Side-chain changes in a minibinder against TrbM

The target is the TrbM protein from Paracoccaceae, and the sequence used here may represent a single domain of it. The site is a mostly helical surface of aliphatic and aromatic side chains, with charged residues and stretches of loop alongside.

Target sequence: MKYLYLATAVLALSPAAADAGAIESACQRAGKPVSRALCSCIQSVADRTLSRSDQKLAAKLLRDPDKADEIRASRRNSHKAFWERYRAFGSRAEQTCS

Starting minibinder, 68 residues: NKEEIEELTKLIALQAKQDLENGETEEEVEEEFPKVVKEEFPDISEEELEYYLDRFKKRIQIEKLLFN

Modelled complex:
């Protein structure tokens, strides 16, 4: 019985302060007629398919076309690998959110 | 025949991505969609066609958003 009090406190502090919204925020800022619901769905797919660092880079690409062109044209293996993950994310978003 | 229409929609979307990269507009690929669907499924209702067209338009919006 006494140990149940400690377990309750731990649950109150558990986890997952996910930075939900980096891609959602960039999506809504894009200025195209993209609904909030669609941007939210895309963010949910990103949460399942991209690491947090990949999500931050993806959001930057949505805000900055010149950066997207730089990554797309880069010969660095890390950028090529990111682009493959980003393309897979995009395909999954089209399947899930359409 | 819902599964068949879903599959055709995916195939049209794959072609549309190439068409957009080659310089076609969103309007051009969206206008082509109902023509292809009606050819393959001539008995499709206008309500059902509008449902799949709206879903196709969302796919195109996502493609343009993520890949320009």
């Amino acid at each position: 019985m006494k140990y149940l009090y400690l377990a309750t406190a731990v649950l109150a502090l558990s986890p997952a302060a996910a930075d939900a919204g980096a891609i959602e925020s960039a999506c809504q800022r894009a200025g195209k007629p993209v609904s909030r619901a669609l941007c939210s769905c895309i963010q949910s797919v990103a949460d399942r398919t991209l690491s947090r660092s990949d999500q931050k880079l993806a959001a930057k690409l949505l805000r900055d076309p010149d950066k997207a062109d730089e990554i797309r044209a880069s010969r660095r293996n890390s950028h090529k690998a990111f682009w493959e993950r980003y393309r897979a994310f995009g395909s999954r978003a089209e399947q899930t959110c359409s | 025949n819902k599964e068949e229409i879903e599959e055709l929609t995916k195939l049209i979307a794959l072609q549309a991505k190439q068409d957009l990269e080659n310089g076609e507009t969103e309007e051009e690929v969206e206008e082509e969609f109902p023509k292809v669907v009606k050819e393959e499924f001539p008995d499709i209702s206008e309500e059902e066609l509008e449902y799949y067209l709206d879903r196709f338009k969302k796919r195109i919006q996502i493609e343009k958003l993520l890949f320009n």

All structures and effects on binding described here come from computation, not measurement.

The starting binder engages the site mainly through its third helix. Binder I62 rests on target L38, A93, E94 and C97, and binder L65 on target C27 and L62. Binder L66 lies against target F89 and G90 and makes a backbone hydrogen bond to Y86, while F67, in the loop that follows, covers target W83, Y86, R87 and G90. Among the binder's charged residues, K58 and R59 lean on target S98, K64 hydrogen bonds through the backbone to target K32, and E63 sits near the like-charged target E94, which forms a salt bridge with K17 from the first helix. Every change below is made in the binder, on the best design so far.

The variant K17V+L66F is strongly disfavored by the calculation. It has no reliable bound pose, so its contacts cannot be read. Valine cannot keep the salt bridge to target E94, and phenylalanine is bulkier than the leucine beside target F89 and G90. Either could be responsible.

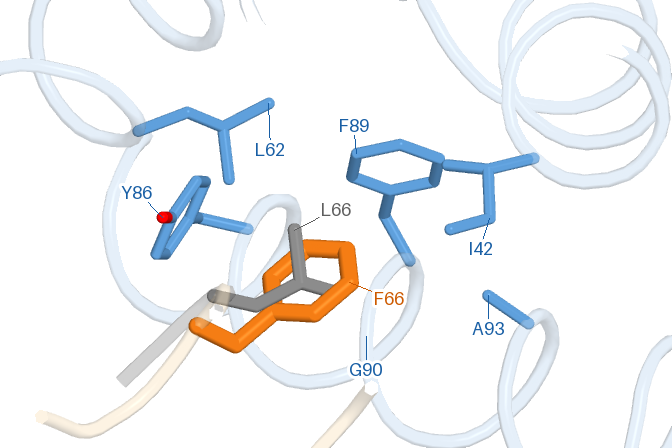
L66F, with the old side chain in gray, the new one in orange and target residues, including Y86, F89 and G90, in blue. Here and below, any dashes link polar atoms that lie close in one sampled model; the description keeps to bonds found in a majority of the models.

With E63M+L66A, computed binding goes down sharply. Again the binder cannot be placed with confidence. Methionine removes a negative charge near target E94, which would ordinarily help, but alanine gives up most of the side chain that lay on target F89 and G90. Lost packing is the likelier cause, though the changes are not separated.

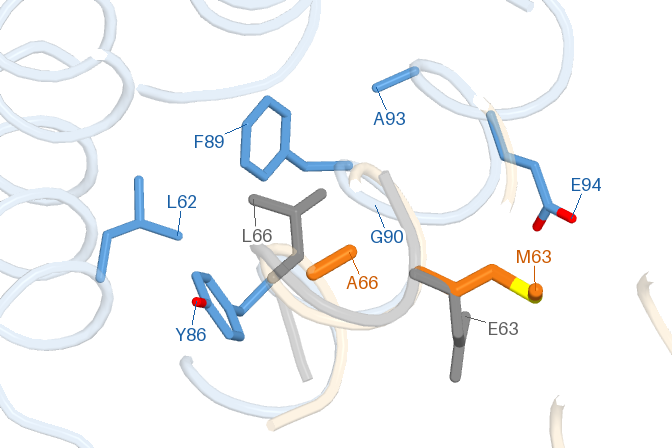
L66A and E63M, shown with target Y86, F89, G90 and E94.

L65Y+L66Y ranks far worse and yields no dependable pose. The two leucines met largely nonpolar surface, at target C27 and L62 and at target F89 and G90. Tyrosines bring rigid rings and hydroxyl groups that need partners, which this surface may not accommodate side by side.

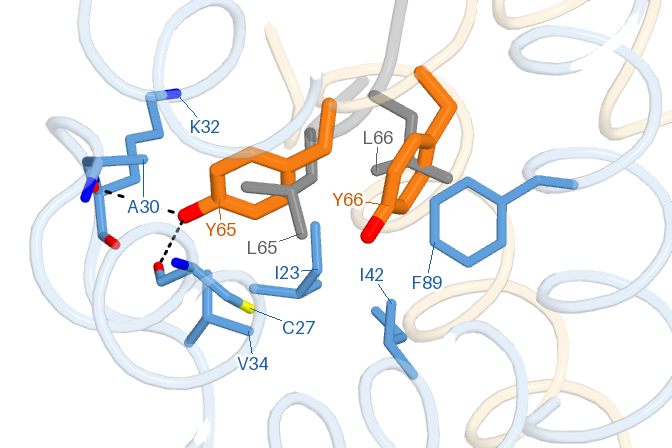
L66Y and L65Y, with target residues including C27, A30, I42 and F89.

For R55L+R59E, the modelled interaction gets weaker. Binder R55 only grazed target S98, and its replacement makes no lasting contact. Position 59 shifts from target S98 to E94, bringing two carboxylates together. Repulsion between them is a plausible reason for the decline.

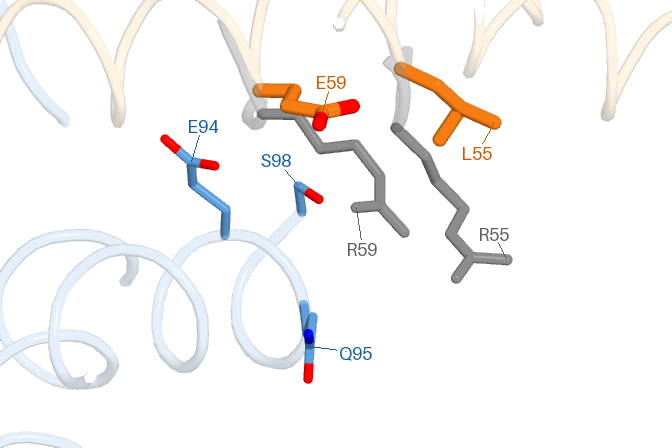
R59E and R55L near target E94, Q95 and S98.

The pair I62R+F67Y is predicted to diminish binding greatly. No trustworthy complex emerges. Arginine puts a long, charged side chain where isoleucine fitted among target L38, A93, E94 and C97, and tyrosine adds a hydroxyl to the ring lying on target W83 and Y86. The first is the more drastic change chemically, but both alter well-packed positions.

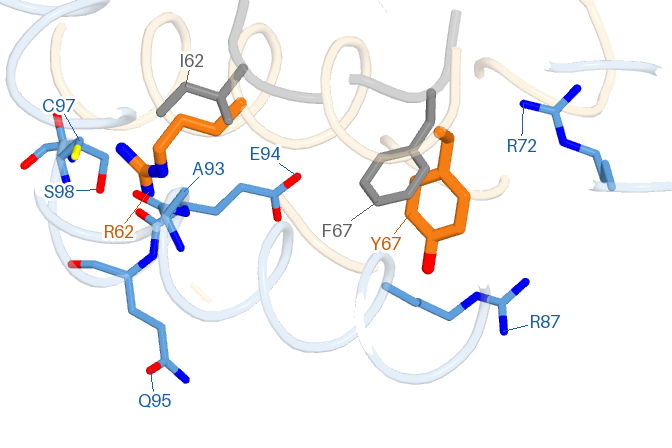
I62R and F67Y laid onto the earlier design's pose, with target R87, A93, E94 and C97.

K58P+R59E also ranks far worse. Both original residues touched target S98, and the variant has no settled pose. Proline lacks the amide hydrogen that a helix needs and may distort the binder's main contact helix, adding to any repulsion between binder E59 and target E94.

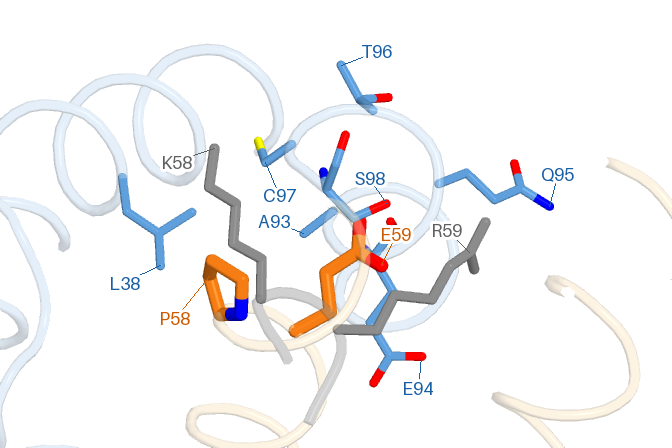
K58P and R59E placed on the earlier design's pose, near target E94, C97 and S98.

The calculation heavily disfavors K58Q+I62R. Its position on the target is uncertain. Glutamine is a mild substitute for the lysine beside target S98, so suspicion falls on the arginine, which has now appeared in two poorly ranked variants. The patch around target L38 and A93 probably suits a compact hydrophobic residue better.

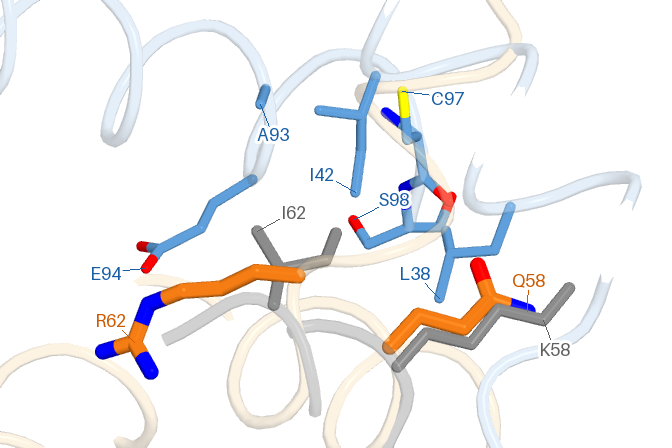
I62R and K58Q superimposed on the earlier design's pose, with target L38, A93, C97 and S98.

On making L65Y+F67L, computed binding falls a long way. Here the contacts can be read. Binder Y65 keeps target C27 and L62, reaches A30 and V34, and hydrogen bonds to the backbone of A26 and C27. Binder Q61 newly meets target P33 and L38, and binder L66 meets target I42. Leucine at 67, however, touches only target G90, giving up W83, Y86 and R87. The gains may fail to repay the loss of the aromatic ring, or the tyrosine may carry a cost of its own.

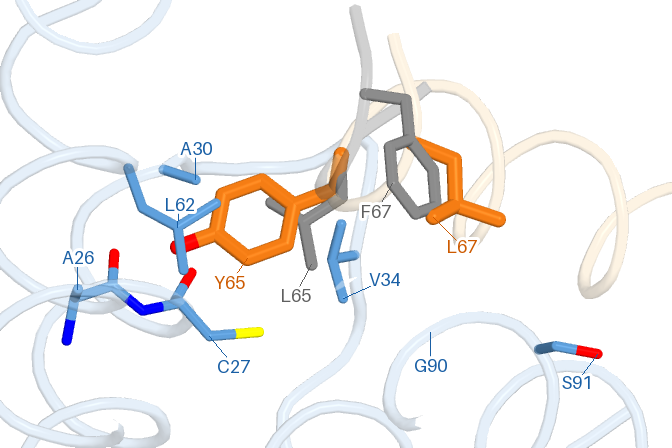
L65Y and F67L, with target A26, C27, A30, V34, L62 and G90.

L65F+F67M leaves predicted binding about the same. Phenylalanine at 65 extends beyond target C27 and L62 to I23, A26, A30 and I42, while methionine at 67 retains only target Y86. Broader hydrophobic packing at one position may offset thinner packing at the other. The starting sequence remains the best design so far.

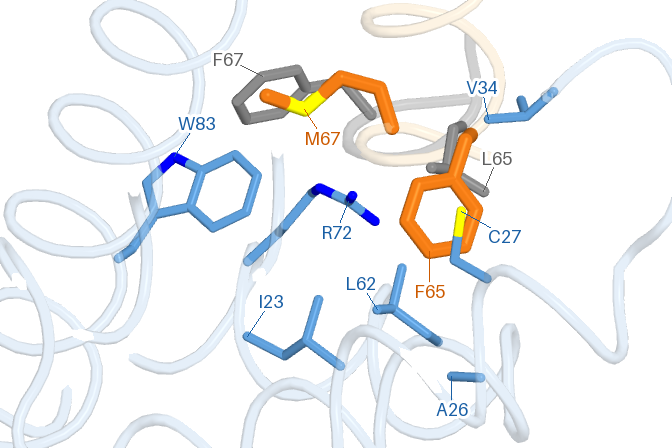
L65F and F67M, with target residues including I23, C27, L62 and W83.

The variant I5F+E63Y is favored by the calculation. Position 5, in the first helix, has no persistent target contact before or after. Tyrosine at 63 only brushes target E94, but the negative charge beside that residue is gone, and binder R59 now forms a salt bridge with it. Relief of repulsion is the natural inference, although a contribution from I5F cannot be excluded. Both changes are carried forward.

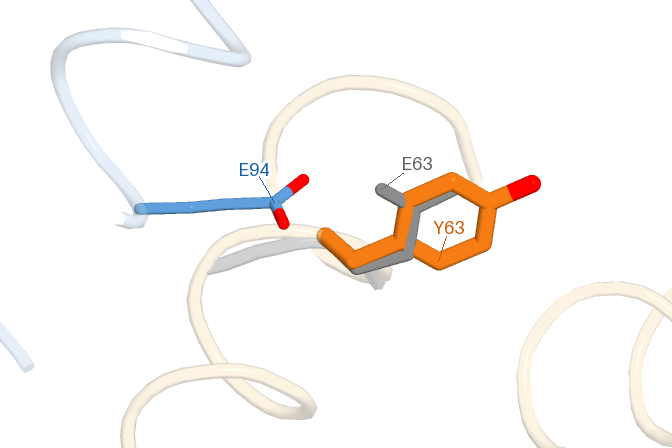
E63Y beside target E94.

Adding L14E+K64E is predicted to boost binding. In the best design so far neither position holds a steady contact. Binder E64 now makes the backbone hydrogen bond to target K32 that K64 made at the start, and an acidic residue may sit more comfortably near that lysine. Binder E14, though, brings a like charge close to target E94, so the contacts explain the gain only in part. This variant becomes the best design so far.

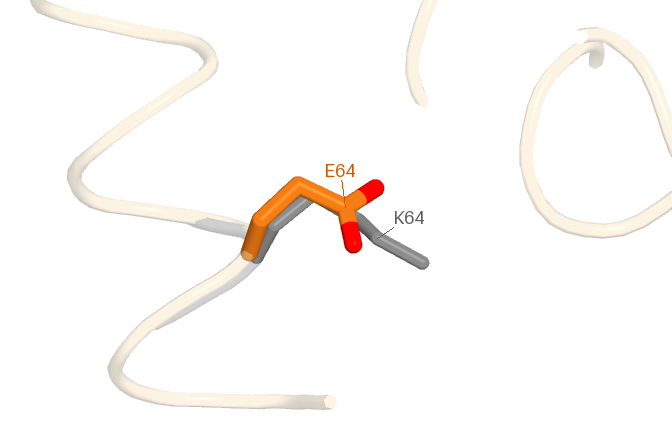
K64E, with no target residue close enough to be drawn.

With V37M+Y63K, the modelled interaction gets stronger. Position 37, in the second helix, forms no regular contact with the target as either residue. Where tyrosine had skimmed target E94, lysine lies against it and forms a salt bridge, and binder R59 now packs on it too. The salt bridge from binder K17 is lost, as is a contact between binder I62 and target I42. The progression at 63 from acidic through neutral to basic suggests that charge complementarity matters, though each step came with a second change. Both changes are kept.

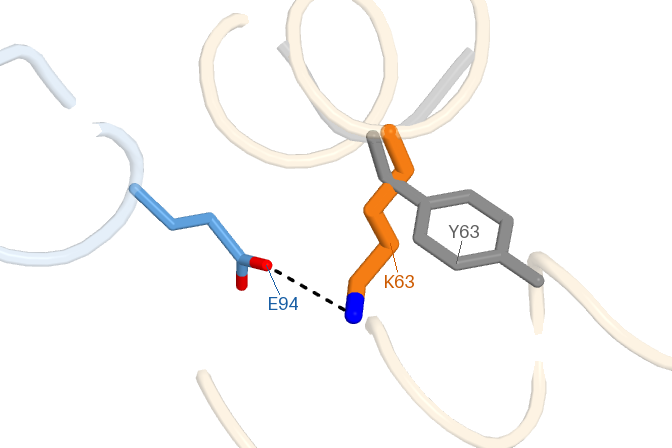
Y63K next to target E94.

R55K+L66F ranks worse than this new best design so far. Binder K55 stays on target S98 and adds a hydrogen bond to its backbone. Leucine at 66 had packed on target F89, and phenylalanine spreads over target L62, Y86, F89 and G90, but the backbone hydrogen bond to Y86 disappears and the neighboring binder F67 loses target Y86 and R87. Binder E64 trades its backbone hydrogen bond to target K32 for packing and a salt bridge, and binder E26 also pairs with that lysine. The larger ring seems to gain contacts at its neighbor's expense.

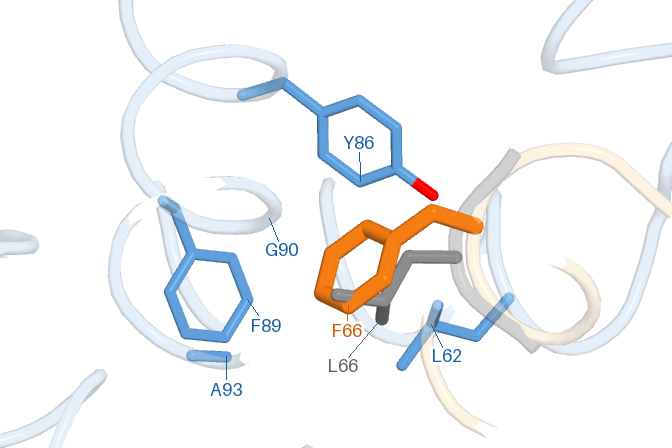
L66F among target L62, Y86, F89, G90 and A93.

Computed binding also goes down for Y51K+L66F. Position 51 has no stable target contact in either form. Binder F66 takes up the same surface as before, binder F67 again loses target Y86 and R87, and both backbone hydrogen bonds, from 64 and 66, are absent. A new salt bridge between binder E26 and target K32 apparently does not compensate.

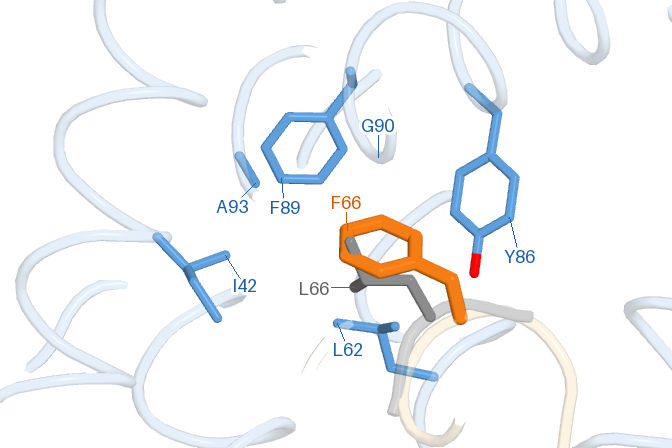
L66F with target I42, L62, Y86, F89 and G90.

S45T+L66F is disfavored by the calculation. The conservative loop change at 45 makes no steady contact, and binder R59 gains one with target S98. Binder F66 settles as before and the same backbone hydrogen bonds are lost, while binder F67 this time comes off target W83 and Y86.

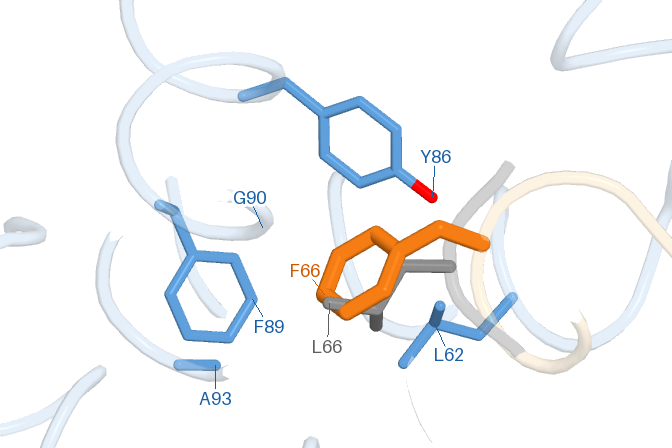
L66F against target L62, Y86, F89 and G90.

For Q18K+L66F, the modelled interaction gets much weaker. The rearrangement around binder F66 recurs, with both hydrogen bonds lost and binder F67 leaving target W83 and Y86, and binder E14 comes close to the like-charged target E94. Neither residue at 18 holds a target contact, and the contacts do not explain why this drop is so large.

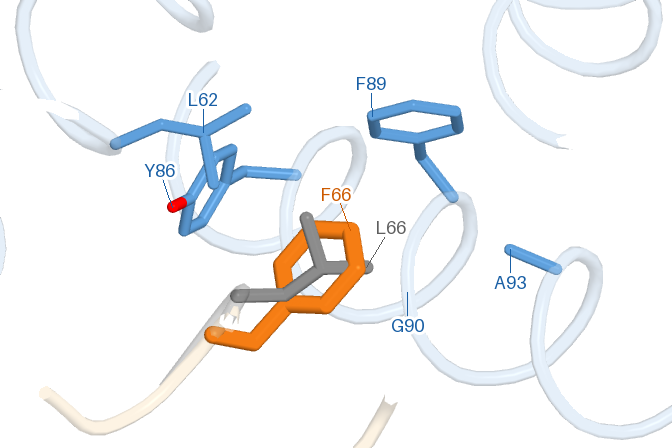
L66F and the surrounding target L62, Y86, F89 and A93.

K10A+L66F is predicted to diminish binding. Position 10 has no consistent target contact before or after, and the interface shifts just as in the preceding variant. L66F is never tested alone, but the same losses with such different partners suggest that phenylalanine at 66 unsettles the end of the helix and the seating of binder F67.

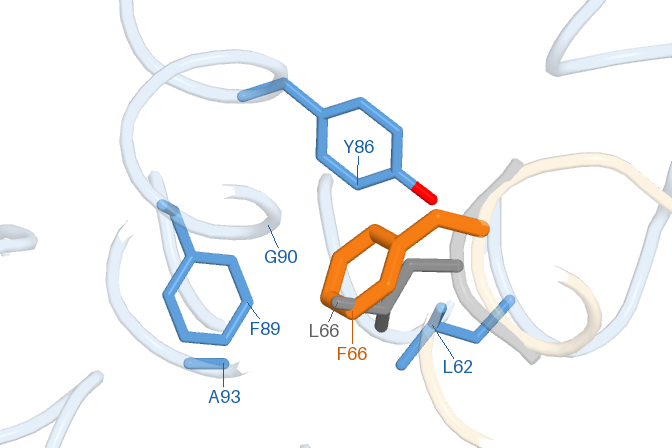
L66F near target Y86, F89, G90 and A93.

E32K+R55K ranks about the same as the best design so far and is not kept. Binder position 32, in the second helix, makes no lasting contact with either charge. Binder K55 again rests on target S98 and hydrogen bonds to its backbone, with no evident benefit. This near-neutral result also points to L66F as the likelier cause of the decline in R55K+L66F.

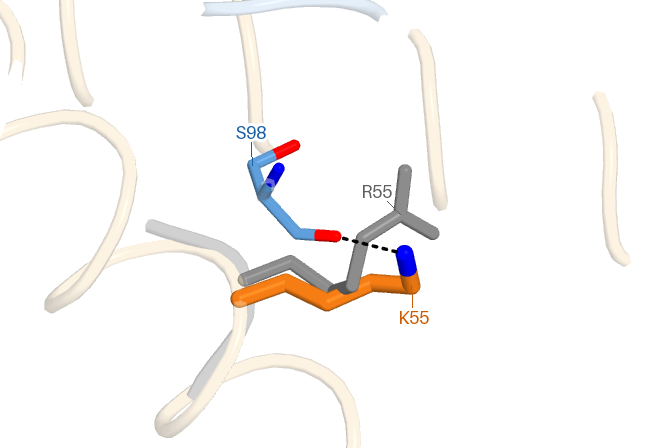
R55K beside target S98.

The best design overall is the one reached with V37M+Y63K. It differs from the start by I5F+L14E+V37M+E63K+K64E, ranks far better, and has a confidently predicted interface.

Final sequence: NKEEFEELTKLIAEQAKQDLENGETEEEVEEEFPKVMKEEFPDISEEELEYYLDRFKKRIQIKELLFN

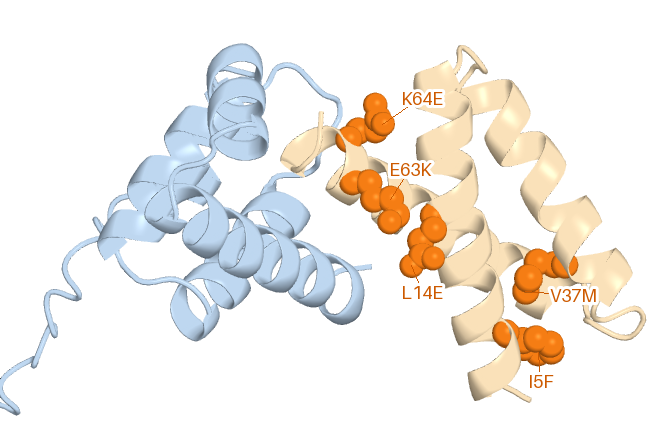
The whole final complex, with the target in pale blue, the binder in pale orange and the side chains that differ from the start as orange spheres.

Against this target, the predictions favor an intact third helix that presents hydrophobic side chains of well-matched size. They favor isoleucine at binder position 62, on target L38, A93, E94 and C97; leucine at 65, on target C27 and L62, with phenylalanine a possible alternative; leucine at 66, on target F89 and hydrogen bonded through the backbone to Y86; and phenylalanine at 67, across target W83, Y86, R87 and G90. Around this core they favor basic residues at 59 and 63 to pair with target E94, and glutamate at 64 near target K32. Binder R55 and K58 on target S98, and Q61 on target L38, complete the interface.

The predictions argue against acidic residues at 59 or 63, arginine at 62, proline at 58, tyrosine at 65, and either aromatic residues or alanine at 66. Replacing F67 never accompanies a predicted gain. Since all changes came in pairs, these preferences are inferences, best supported at position 66, where a larger side chain repeatedly touches more of the target and yet gives weaker computed binding.